Q: What are the two sequences?

A: The target, a mannosyl-glycoprotein endo-beta-N-acetylglucosamidase-like domain-containing protein from Verrucomicrobiota: MSTLSDTYASQFHACAIRPEHAAAVQAEAERIRLHRQRYATVAAQFTGMPWWVPGILHSLESGLSFHQNLHNGAPLSARTVQIPRDRPIAGTPPFTWEESAREALVCGGLDQITDWSPGQALATFENYNGTGYRKRGVPSPYLWSFTDQYRCGRYTADGRYDPLAVSRQCGCAALLKIIF

The starting antibody Fv: VH: EVQLVESGPALVKPTQTLTLTCSFSGFSLDDNIFSISWIRQPPGKALEWLALIGKYFKKEYITYSSSLKTRLTISKDTSKSQVVLTMTNMDPVDTATYYCARMLSVRPRGLAGLDLWGRGTLVTVSS VL: QPVLTQPPSASGTPGQRVTISCSGSSSNIGAYGVSWYQQVPGTAPKLLIYGNNNRPSGVPDRFSGSKSATSASLAISGLQSEDEADYYCAATDSSLNVPNVFGGGTKLTVL

The predicted pose of the binder on its target:
């Protein structure tokens, strides 16, 4: 039993979507639901994975573009070139979004996760994004943006943590509150 | 302070092996956030990318320019905050300023470009 | 020939707007974000624009980028004498499998 998973579960149950963001969170959740069957096709290839796992990651990582891979947002017309390189390993370009997304989730270690309760799901999403916020001991906007668990602070494009910068991206926990 | 500093020999004879070191501070390569590239620029000519080293989840990724890959080796020494480039069989056409540069390597925070560069080190290949 | 084609030179007078073009293909600019670098002679390149039109912290808003199909453009408004430099575009190229292919560079002269 993970202490982090328990902490995130408690935070999730206590958090509320900020009223000024409620319409935006609802709209993004509805866009995710619109494509539920595509996410379910990917999730079905993993033991116990809910359909909203690829859906939430797609929102955070690629802005719900089915023309970009889940690995790093590159086009599906070629294997990835940078980090990660030469992905997907199998198949030939152009790739379907579904086959590329499945491979990206395996790269991220999500094939190792069978418990998708909110606390474990949020810990897993944070690991997918990177643990820089966790290491700094501050709330991750990747998880908590648009909820009362986050007000400001993010890493900017120059790689610095700016405690005054504000994420404008809807966080995983906000989406999960609506979808769950 | 976040910085990169290149070091290595200013003069190399043809056929010798060049070893360049990029010393970095103020960030880490152990987070899958940043990668280090080597780029060269012959005098008066365009920039040419050579190699990249970075991390994606728990796996290290190394990439070389396809035309130079048999001559290049890149590695990192995490304990010293250094990245090392080795280039074999140097030739006078390899005379250039060699730069190391950093890139944000993870996620759609935007595919950031090479946002931090060292000052460069001129390597002359001559008998 | 460079994979990304830039004019070898451009010029303008202080206060004017200058644009620098970068022509590529579907395997680079057509598929990937474009970055732009400024290089003052004798110094290292400095990132001006990434992801087609984003400025890193500390870059003045008179620098802007755009992309249409397989071409990109850097615009410099309110031209200043300190803008005299070489400018390079760059992008990933999937057919060459290169994370950063650079244009040939444009020498900007401020008259």
């Amino acid at each position: 039993m993970s202490t982090l998973s328990d902490t995130y579960a408690s935070q999730f149950h206590a958090c509320a979507i900020r009223p000024e963001h409620a319409a935006a969170v609802q709209a993004e959740a509805e866009r995710i639901r619109l494509h539920r069957q595509r996410y379910a096709t990917v999730a079905a290839q993993f033991t116990g994975m809910p359909w909203w796992v690829p859906g939430i990651l797609h929102s955070l990582e690629s802005g719900l573009s089915f023309h970009q891979n889940l690995h790093n947002g590159a086009p599906l017309s070629a294997r990835t070139v940078q980090i990660p390189r030469d992905r997907p390993i199998a198949g030939t370009p152009p790739f379907t979004w579904e086959e590329s997304a499945r491979e990206a989730l395996v790269c991220g270690g999500l094939d190792q996760i069978t418990d998708w309760s909110p606390g474990q799901a949020l810990a897993t999403f944070e690991n997918y994004n990177g643990t820089g916020y966790r290491k700094r001991g501050v709330p991750s906007p990747y998880l908590w943006s648009f909820t009362d668990q986050y007000r400001c602070g993010r890493y900017t494009a120059d790689g610095r943590y700016d405690p005054l910068a504000v994420s404008r991206q809807c966080g995983c926990a906000a989406l999960l509150k609506i979808i769950f | 302070e976040v910085q990169l500093v290149e070091s290595g020999p200013a003069l190399v004879k043809p056929t010798q092996t060049l070893t360049l070191t990029c010393s970095f501070s103020g960030f880490s390569l152990d987070d899958n956030i940043f990668s280090i590239s080597w780029i060269r620029q012959p005098p008066g000519k365009a920039l040419e990318w050579l190699a990249l080293i970075g991390k994606y989840f728990k796996k290290e990724y190394i990439t070389y320019s396809s035309s130079l890959k048999t001559r290049l080796t890149i590695s990192k020494d995490t304990s010293k905050s250094q990245v090392v480039l080795t280039m074999t069989n140097m030739d006078p056409v390899d005379t250039a300023t060699y730069y190391c540069a950093r890139m944000l390597s993870v996620r759609p925070r935007g595919l950031a470009g090479l946002d931090l560069w060292g000052r460069g080190t001129l390597v002359t290949v001559s008998s | 020939q460079p994979v990304l084609t830039q004019p070898p030179s451009a010029s303008g007078t202080p206060g004017q707007r200058v644009t620098i073009s970068c022509s590529g293909s579907s395997s680079n600019i057509g598929a990937y974000g474009v970055s732009w670098y400024q290089q003052v002679p004798g110094t290292a390149p400095k990132l001006l624009i990434y992801g087609n039109n984003n400025r890193p912290s500390g870059v003045p808003d008179r620098f802007s980028g755009s992309k249409s199909a397989t071409s990109a453009s850097l615009a410099i408004s309110g031209l200043q004498s300190e803008d005299e430099a070489d400018y390079y575009c760059a992008a990933t190229d999937s057919s060459l499998n290169v994370p950063n292919v650079f244009g040939g560079g444009t020498k900007l002269t401020v008259l």

Q: Where does the antibody sit?

A: Its loops cover the target's loop from His71 to Arg87, the helical residues Cys107, Gly108, Tyr128 and Lys135, and the stretch from Ala157 to Gly159. All structures and binding effects here are inferred by computation, not observed. Antibody residues are marked HC or LC, for heavy or light chain, and numbered sequentially along each; unmarked residues are the target's. Each design edits the incumbent, the best so far.

Q: What comes of HC Lys55→Tyr/Gly110→Arg, in CDR-H2 and CDR-H3?

A: A predicted gain, and both edits enter the incumbent. HC Gly110 has no steady contact, whereas arginine packs against Gly73 and Ala74 and hydrogen-bonds with Asn72, Gly73 and Gln82, though LC Pro99 loses its bond to Gln82. HC position 55 only grazes Ile83 either way. The contacts point to the arginine, but the pair shares the credit.

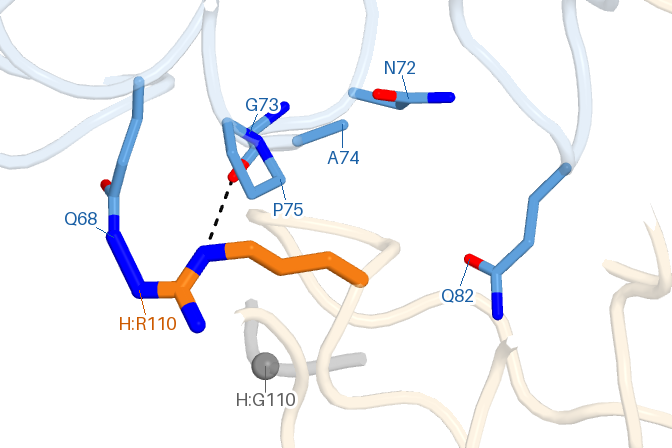
HC Gly110→Arg near Asn72, Gly73, Ala74 and Gln82, with the old binder overlaid on the new pose, the old residue gray, the new orange and target residues blue. Dashes in these pictures mark polar contacts in a single prediction; some don't hold up in repeat predictions, and the text doesn't count them.

Q: And HC Pro108→Glu, in CDR-H3?

A: No real change is predicted, so the incumbent stays. Proline rests on Gly73, while glutamate finds no lasting partner. New contacts elsewhere, HC Arg107 with Asn129 and LC Pro99 with Gln82, may compensate.

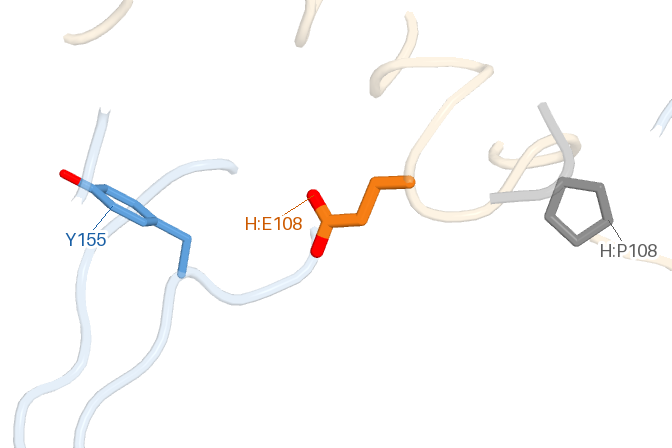
HC Pro108→Glu with Tyr155, the old binder overlaid on the new pose.

Q: What about HC Phe57→His/Arg110→Gly?

A: Predicted binding is about level, and neither edit is kept. In CDR-H2, histidine retains phenylalanine's packing on Gly108 and Tyr128 but misses Cys107. Glycine keeps only the backbone bond with Asn72. Unless histidine compensates, this casts doubt on arginine as the sole source of the earlier gain.

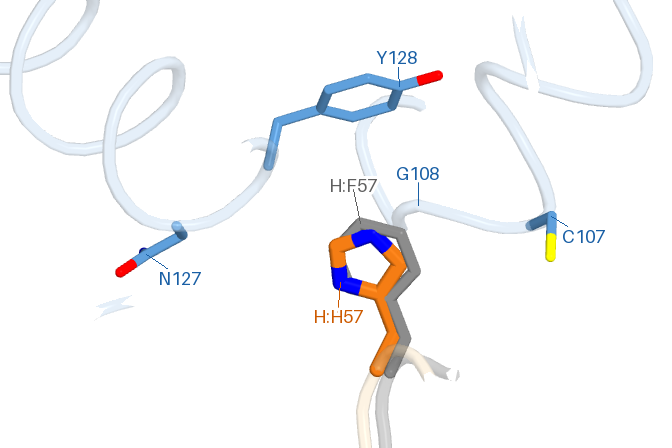
HC Phe57→His beside Cys107, Gly108 and Tyr128.

Q: How does LC Ser94→Gly fare, in CDR-L3?

A: It is expected to bind much like the incumbent, which stands. Serine brushes Ala78 and Val81, and glycine only Val81, so there seems little to lose.

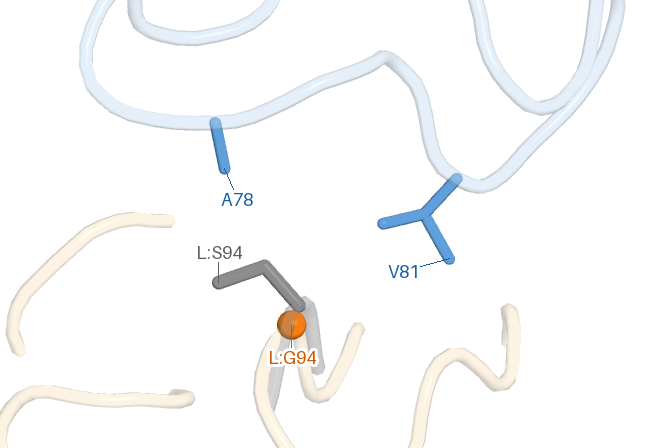
LC Ser94→Gly near Ala78 and Val81.

Q: What follows from HC Tyr55→Trp/LC Asp93→Glu?

A: A large predicted loss, with no reliable placement of the antibody. The original residues only skim Ile83 and Val81, respectively, so their contacts don't explain it. Both replacements are larger and might disturb their loops, CDR-H2 and CDR-L3.

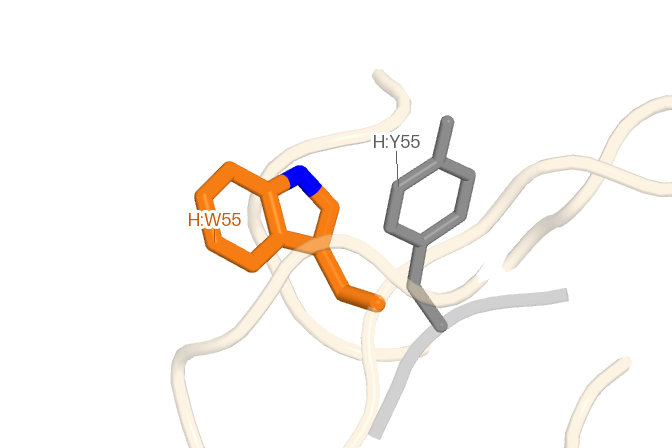
HC Tyr55→Trp, with no target residue close enough to draw.

Q: And HC Pro108→Asn/LC Pro99→Ser?

A: The prediction hardly moves, and both prolines stay. Asparagine trades packing on Gly73 for a glancing contact with Asn72. In CDR-L3, serine turns a faint contact with Gln82 into packing and hydrogen bonds through both backbone and side chain. The changes may offset each other.

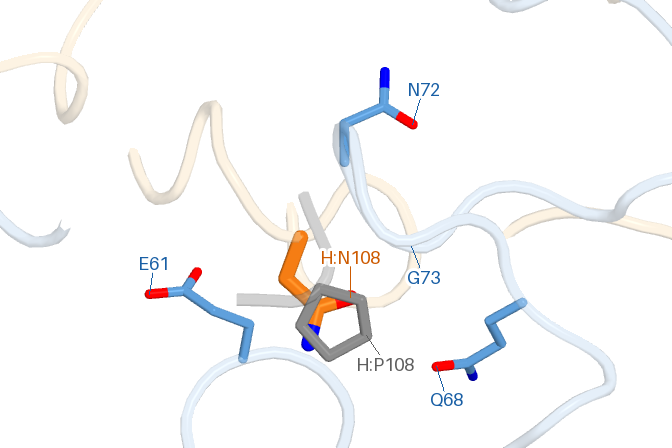
HC Pro108→Asn near Asn72 and Gly73.

Q: What does HC Phe57→Gln do?

A: It leaves predicted binding essentially unchanged and is not adopted. Glutamine keeps Gly108, gives up Cys107 and Tyr128, and hydrogen-bonds to the Asn127 backbone, as HC Asn32 now does. HC Tyr56 loses its bond to His71. Polar contacts can apparently replace aromatic packing here.

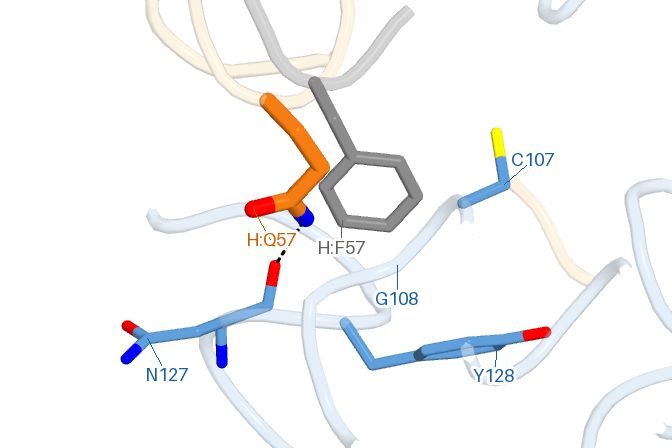
HC Phe57→Gln among Cys107, Gly108, Asn127 and Tyr128.

Q: What happens with HC Tyr56→Glu/LC Ser94→Asn?

A: This is expected to be a much weaker binder, and its pose is uncertain. The CDR-H2 tyrosine bonds to the His71 backbone and packs on Ile83, Pro84 and Cys107, a largely nonpolar patch ill suited to a carboxylate. Since LC position 94 tolerates glycine, losing tyrosine is the likelier cause, though asparagine is untested alone.

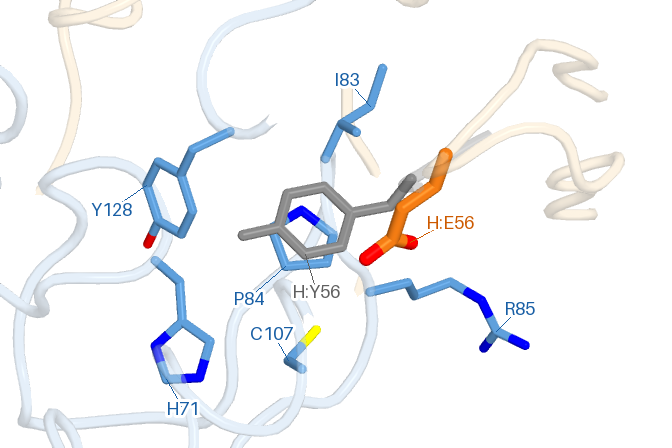
HC Tyr56→Glu with His71, Ile83, Pro84 and Cys107.

Q: How about HC Asp31→Gly/Arg107→Tyr, in CDR-H1 and CDR-H3?

A: The predicted loss is large. Two salt bridges disappear, aspartate's with Lys135 and arginine's with Glu61. Glycine instead makes a backbone bond with Thr131, and tyrosine bonds to Gln169. These neutral contacts seem poor substitutes for paired charges, but either edit could be responsible.

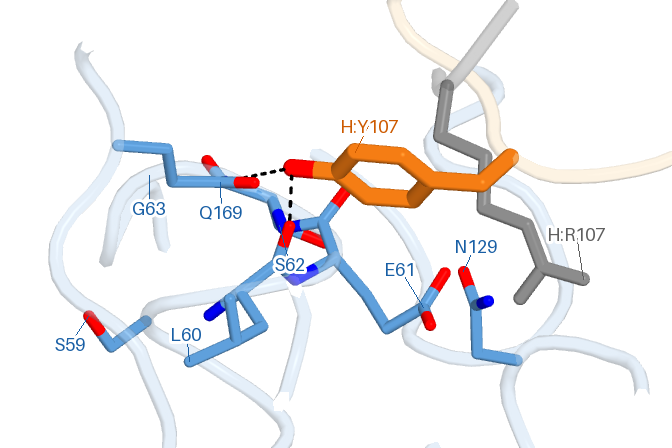
HC Arg107→Tyr near Glu61, Asn129 and Gln169.

Q: And HC Tyr61→Phe/LC Tyr32→Trp?

A: A far weaker binder is expected. In CDR-H2, phenylalanine preserves the packing on Ile83, Pro84 and Arg85 but lacks the hydroxyl to bond with Arg87. In CDR-L1, tryptophan keeps Pro75 and adds Ala74. The missing bond may matter, or the larger ring may fit badly.

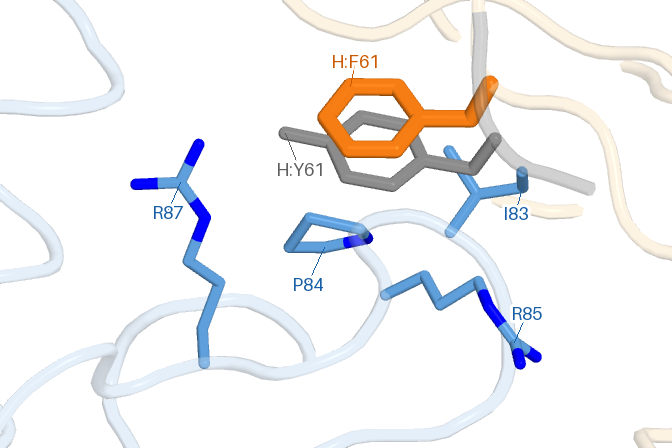
HC Tyr61→Phe against Ile83, Pro84, Arg85 and Arg87.

Q: What about HC Gly54→Asn/Phe57→Thr, both in CDR-H2?

A: They bring a steep predicted loss. Asparagine packs on Ile83, which glycine only grazes, while HC Leu52 and HC Tyr61 lose that contact. Threonine keeps Gly108 and bonds to the Cys107 backbone but leaves Tyr128, and HC Tyr56 lets go of His71. Asparagine may crowd its neighbours, or threonine may be too short.

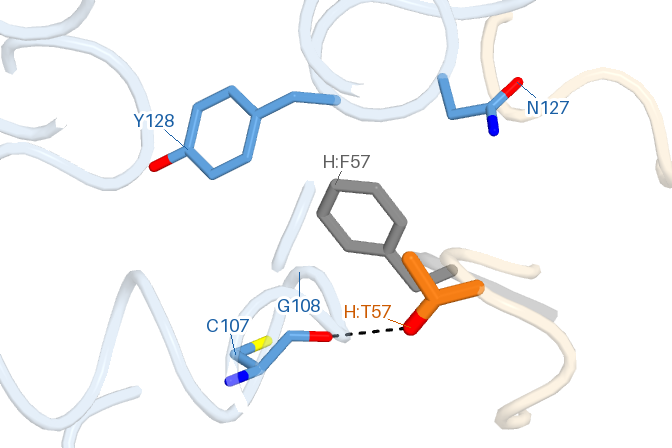
HC Phe57→Thr beside Cys107, Gly108 and Tyr128.

Q: How does HC Arg109→Lys/LC Tyr32→Ile fare?

A: It is expected to be much weaker, without a trustworthy pose. The CDR-H3 arginine contacts Asn72 backbone to backbone, which lysine could do too. Isoleucine removes the ring lying on Pro75. Both designs replacing that tyrosine lose, hinting that it matters, though neither isolates it.

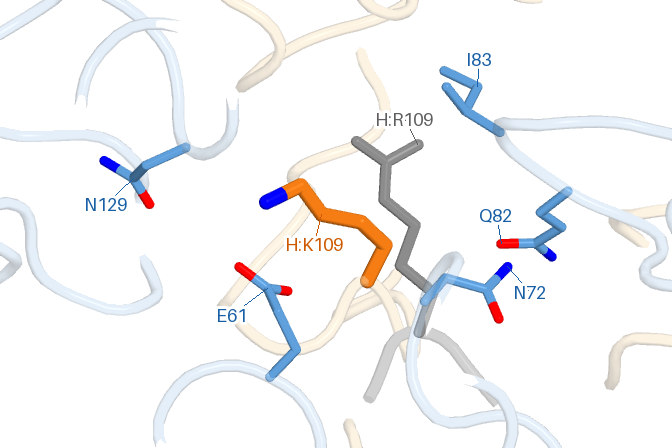
HC Arg109→Lys near Glu61, Asn72 and Gln82.

Q: And LC Asn97→Arg, in CDR-L3?

A: This is expected to be a stronger binder and becomes the incumbent. Asparagine bonds only to Arg85. Arginine holds that residue through its own backbone, bonds to the backbones of Arg79 and Thr80, packs on Val81 and forms a salt bridge with Asp86. That network appears to outweigh Arg85's nearby positive charge and the loss of its bond with framework HC Thr63.

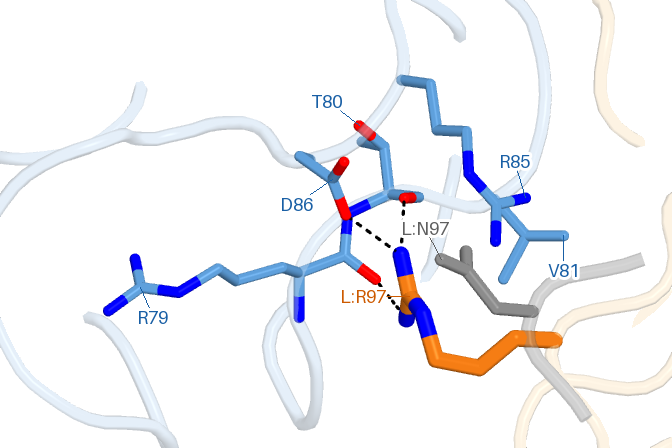
LC Asn97→Arg among Arg79, Thr80, Val81, Arg85 and Asp86.

Q: What comes of HC Phe57→Thr/Tyr61→Leu?

A: Predicted binding falls sharply. Threonine touches only Gly108, and leucine keeps Ile83 but gives up Pro84, Arg85 and the Arg87 bond. HC Leu52 and HC Tyr56 also lose contacts. New CDR-H3 packing apparently cannot make up for removing two CDR-H2 rings, whose separate contributions remain unknown.

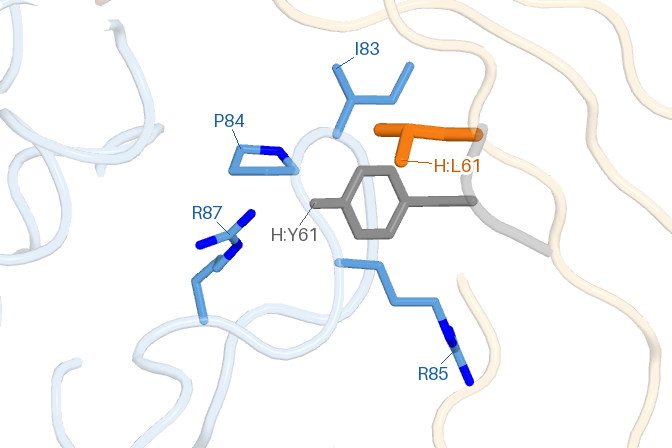
HC Tyr61→Leu with Ile83, Pro84, Arg85 and Arg87.

Q: What does LC Arg97→Lys do?

A: It gives a predicted loss, so arginine stays. Lysine keeps the Asp86 salt bridge but none of the other contacts. Charge alone seems insufficient: arginine's flat guanidinium group can donate hydrogen bonds to several backbone carbonyls at once.

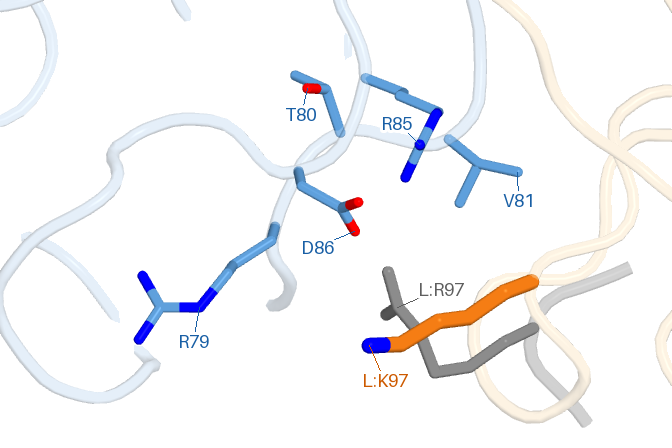
LC Arg97→Lys near Arg79, Thr80, Val81 and Asp86.

Q: And LC Pro99→Ala?

A: A weaker binder is expected. Alanine gains a backbone bond to Gln82 but loses proline's packing on Val81. Serine, in an earlier paired edit, is tolerated, perhaps because its side chain also engages Gln82; alanine may offer too little in exchange.

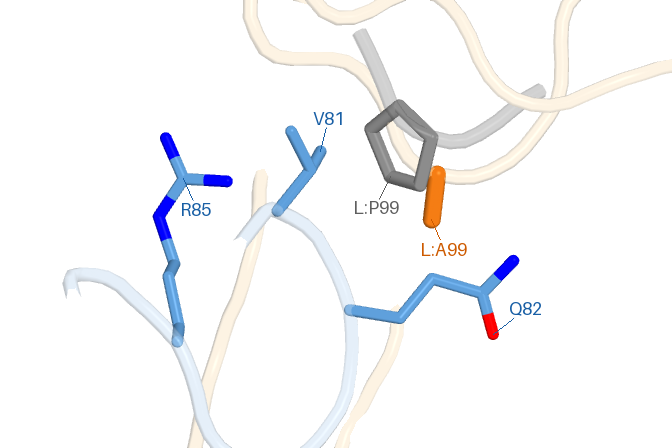
LC Pro99→Ala near Val81 and Gln82.

Q: Which design is best overall?

A: The one carrying HC Lys55→Tyr/Gly110→Arg/LC Asn97→Arg, a large predicted gain over the start, with a confidently modelled interface.

Its sequence: VH: EVQLVESGPALVKPTQTLTLTCSFSGFSLDDNIFSISWIRQPPGKALEWLALIGYYFKKEYITYSSSLKTRLTISKDTSKSQVVLTMTNMDPVDTATYYCARMLSVRPRRLAGLDLWGRGTLVTVSS VL: QPVLTQPPSASGTPGQRVTISCSGSSSNIGAYGVSWYQQVPGTAPKLLIYGNNNRPSGVPDRFSGSKSATSASLAISGLQSEDEADYYCAATDSSLRVPNVFGGGTKLTVL

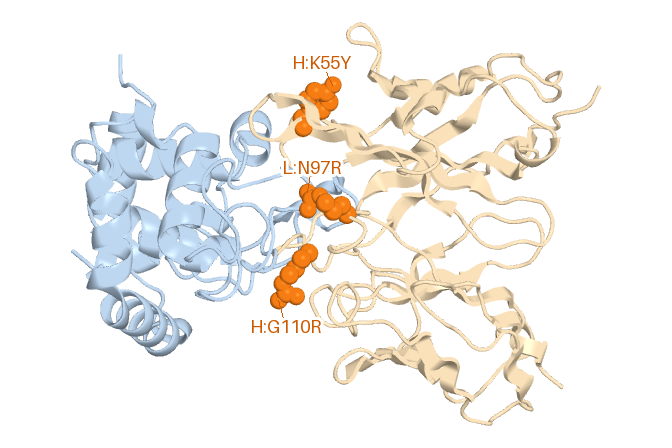
The final complex, with the target pale blue, the binder pale orange and side chains that differ from the start as orange spheres.

Q: What does this target want from a binder?

A: The predictions favor a broad hold on the target's long loop. The clearest preference is arginine at LC 97, joining the Arg79 and Thr80 backbones to Asp86. Beside it, they favor LC Pro99 against Val81. HC Tyr55 and HC Arg110 help as a pair, although the arginine may be dispensable.

Paired edits suggest keeping tyrosines at HC 56 and HC 61, for packing around Ile83 and Pro84 and bonds to His71 and Arg87, and at LC 32, over Pro75. They also support HC Arg107 opposite Glu61. HC 57 accepts histidine or glutamine, HC 108 glutamate or asparagine, and LC 94 glycine, all without predicted gain.

The predictions argue against lysine at LC 97 and alanine at LC 99 and, less certainly, against acid at HC 56, threonine at HC 57 and added bulk at HC 54 or HC 55.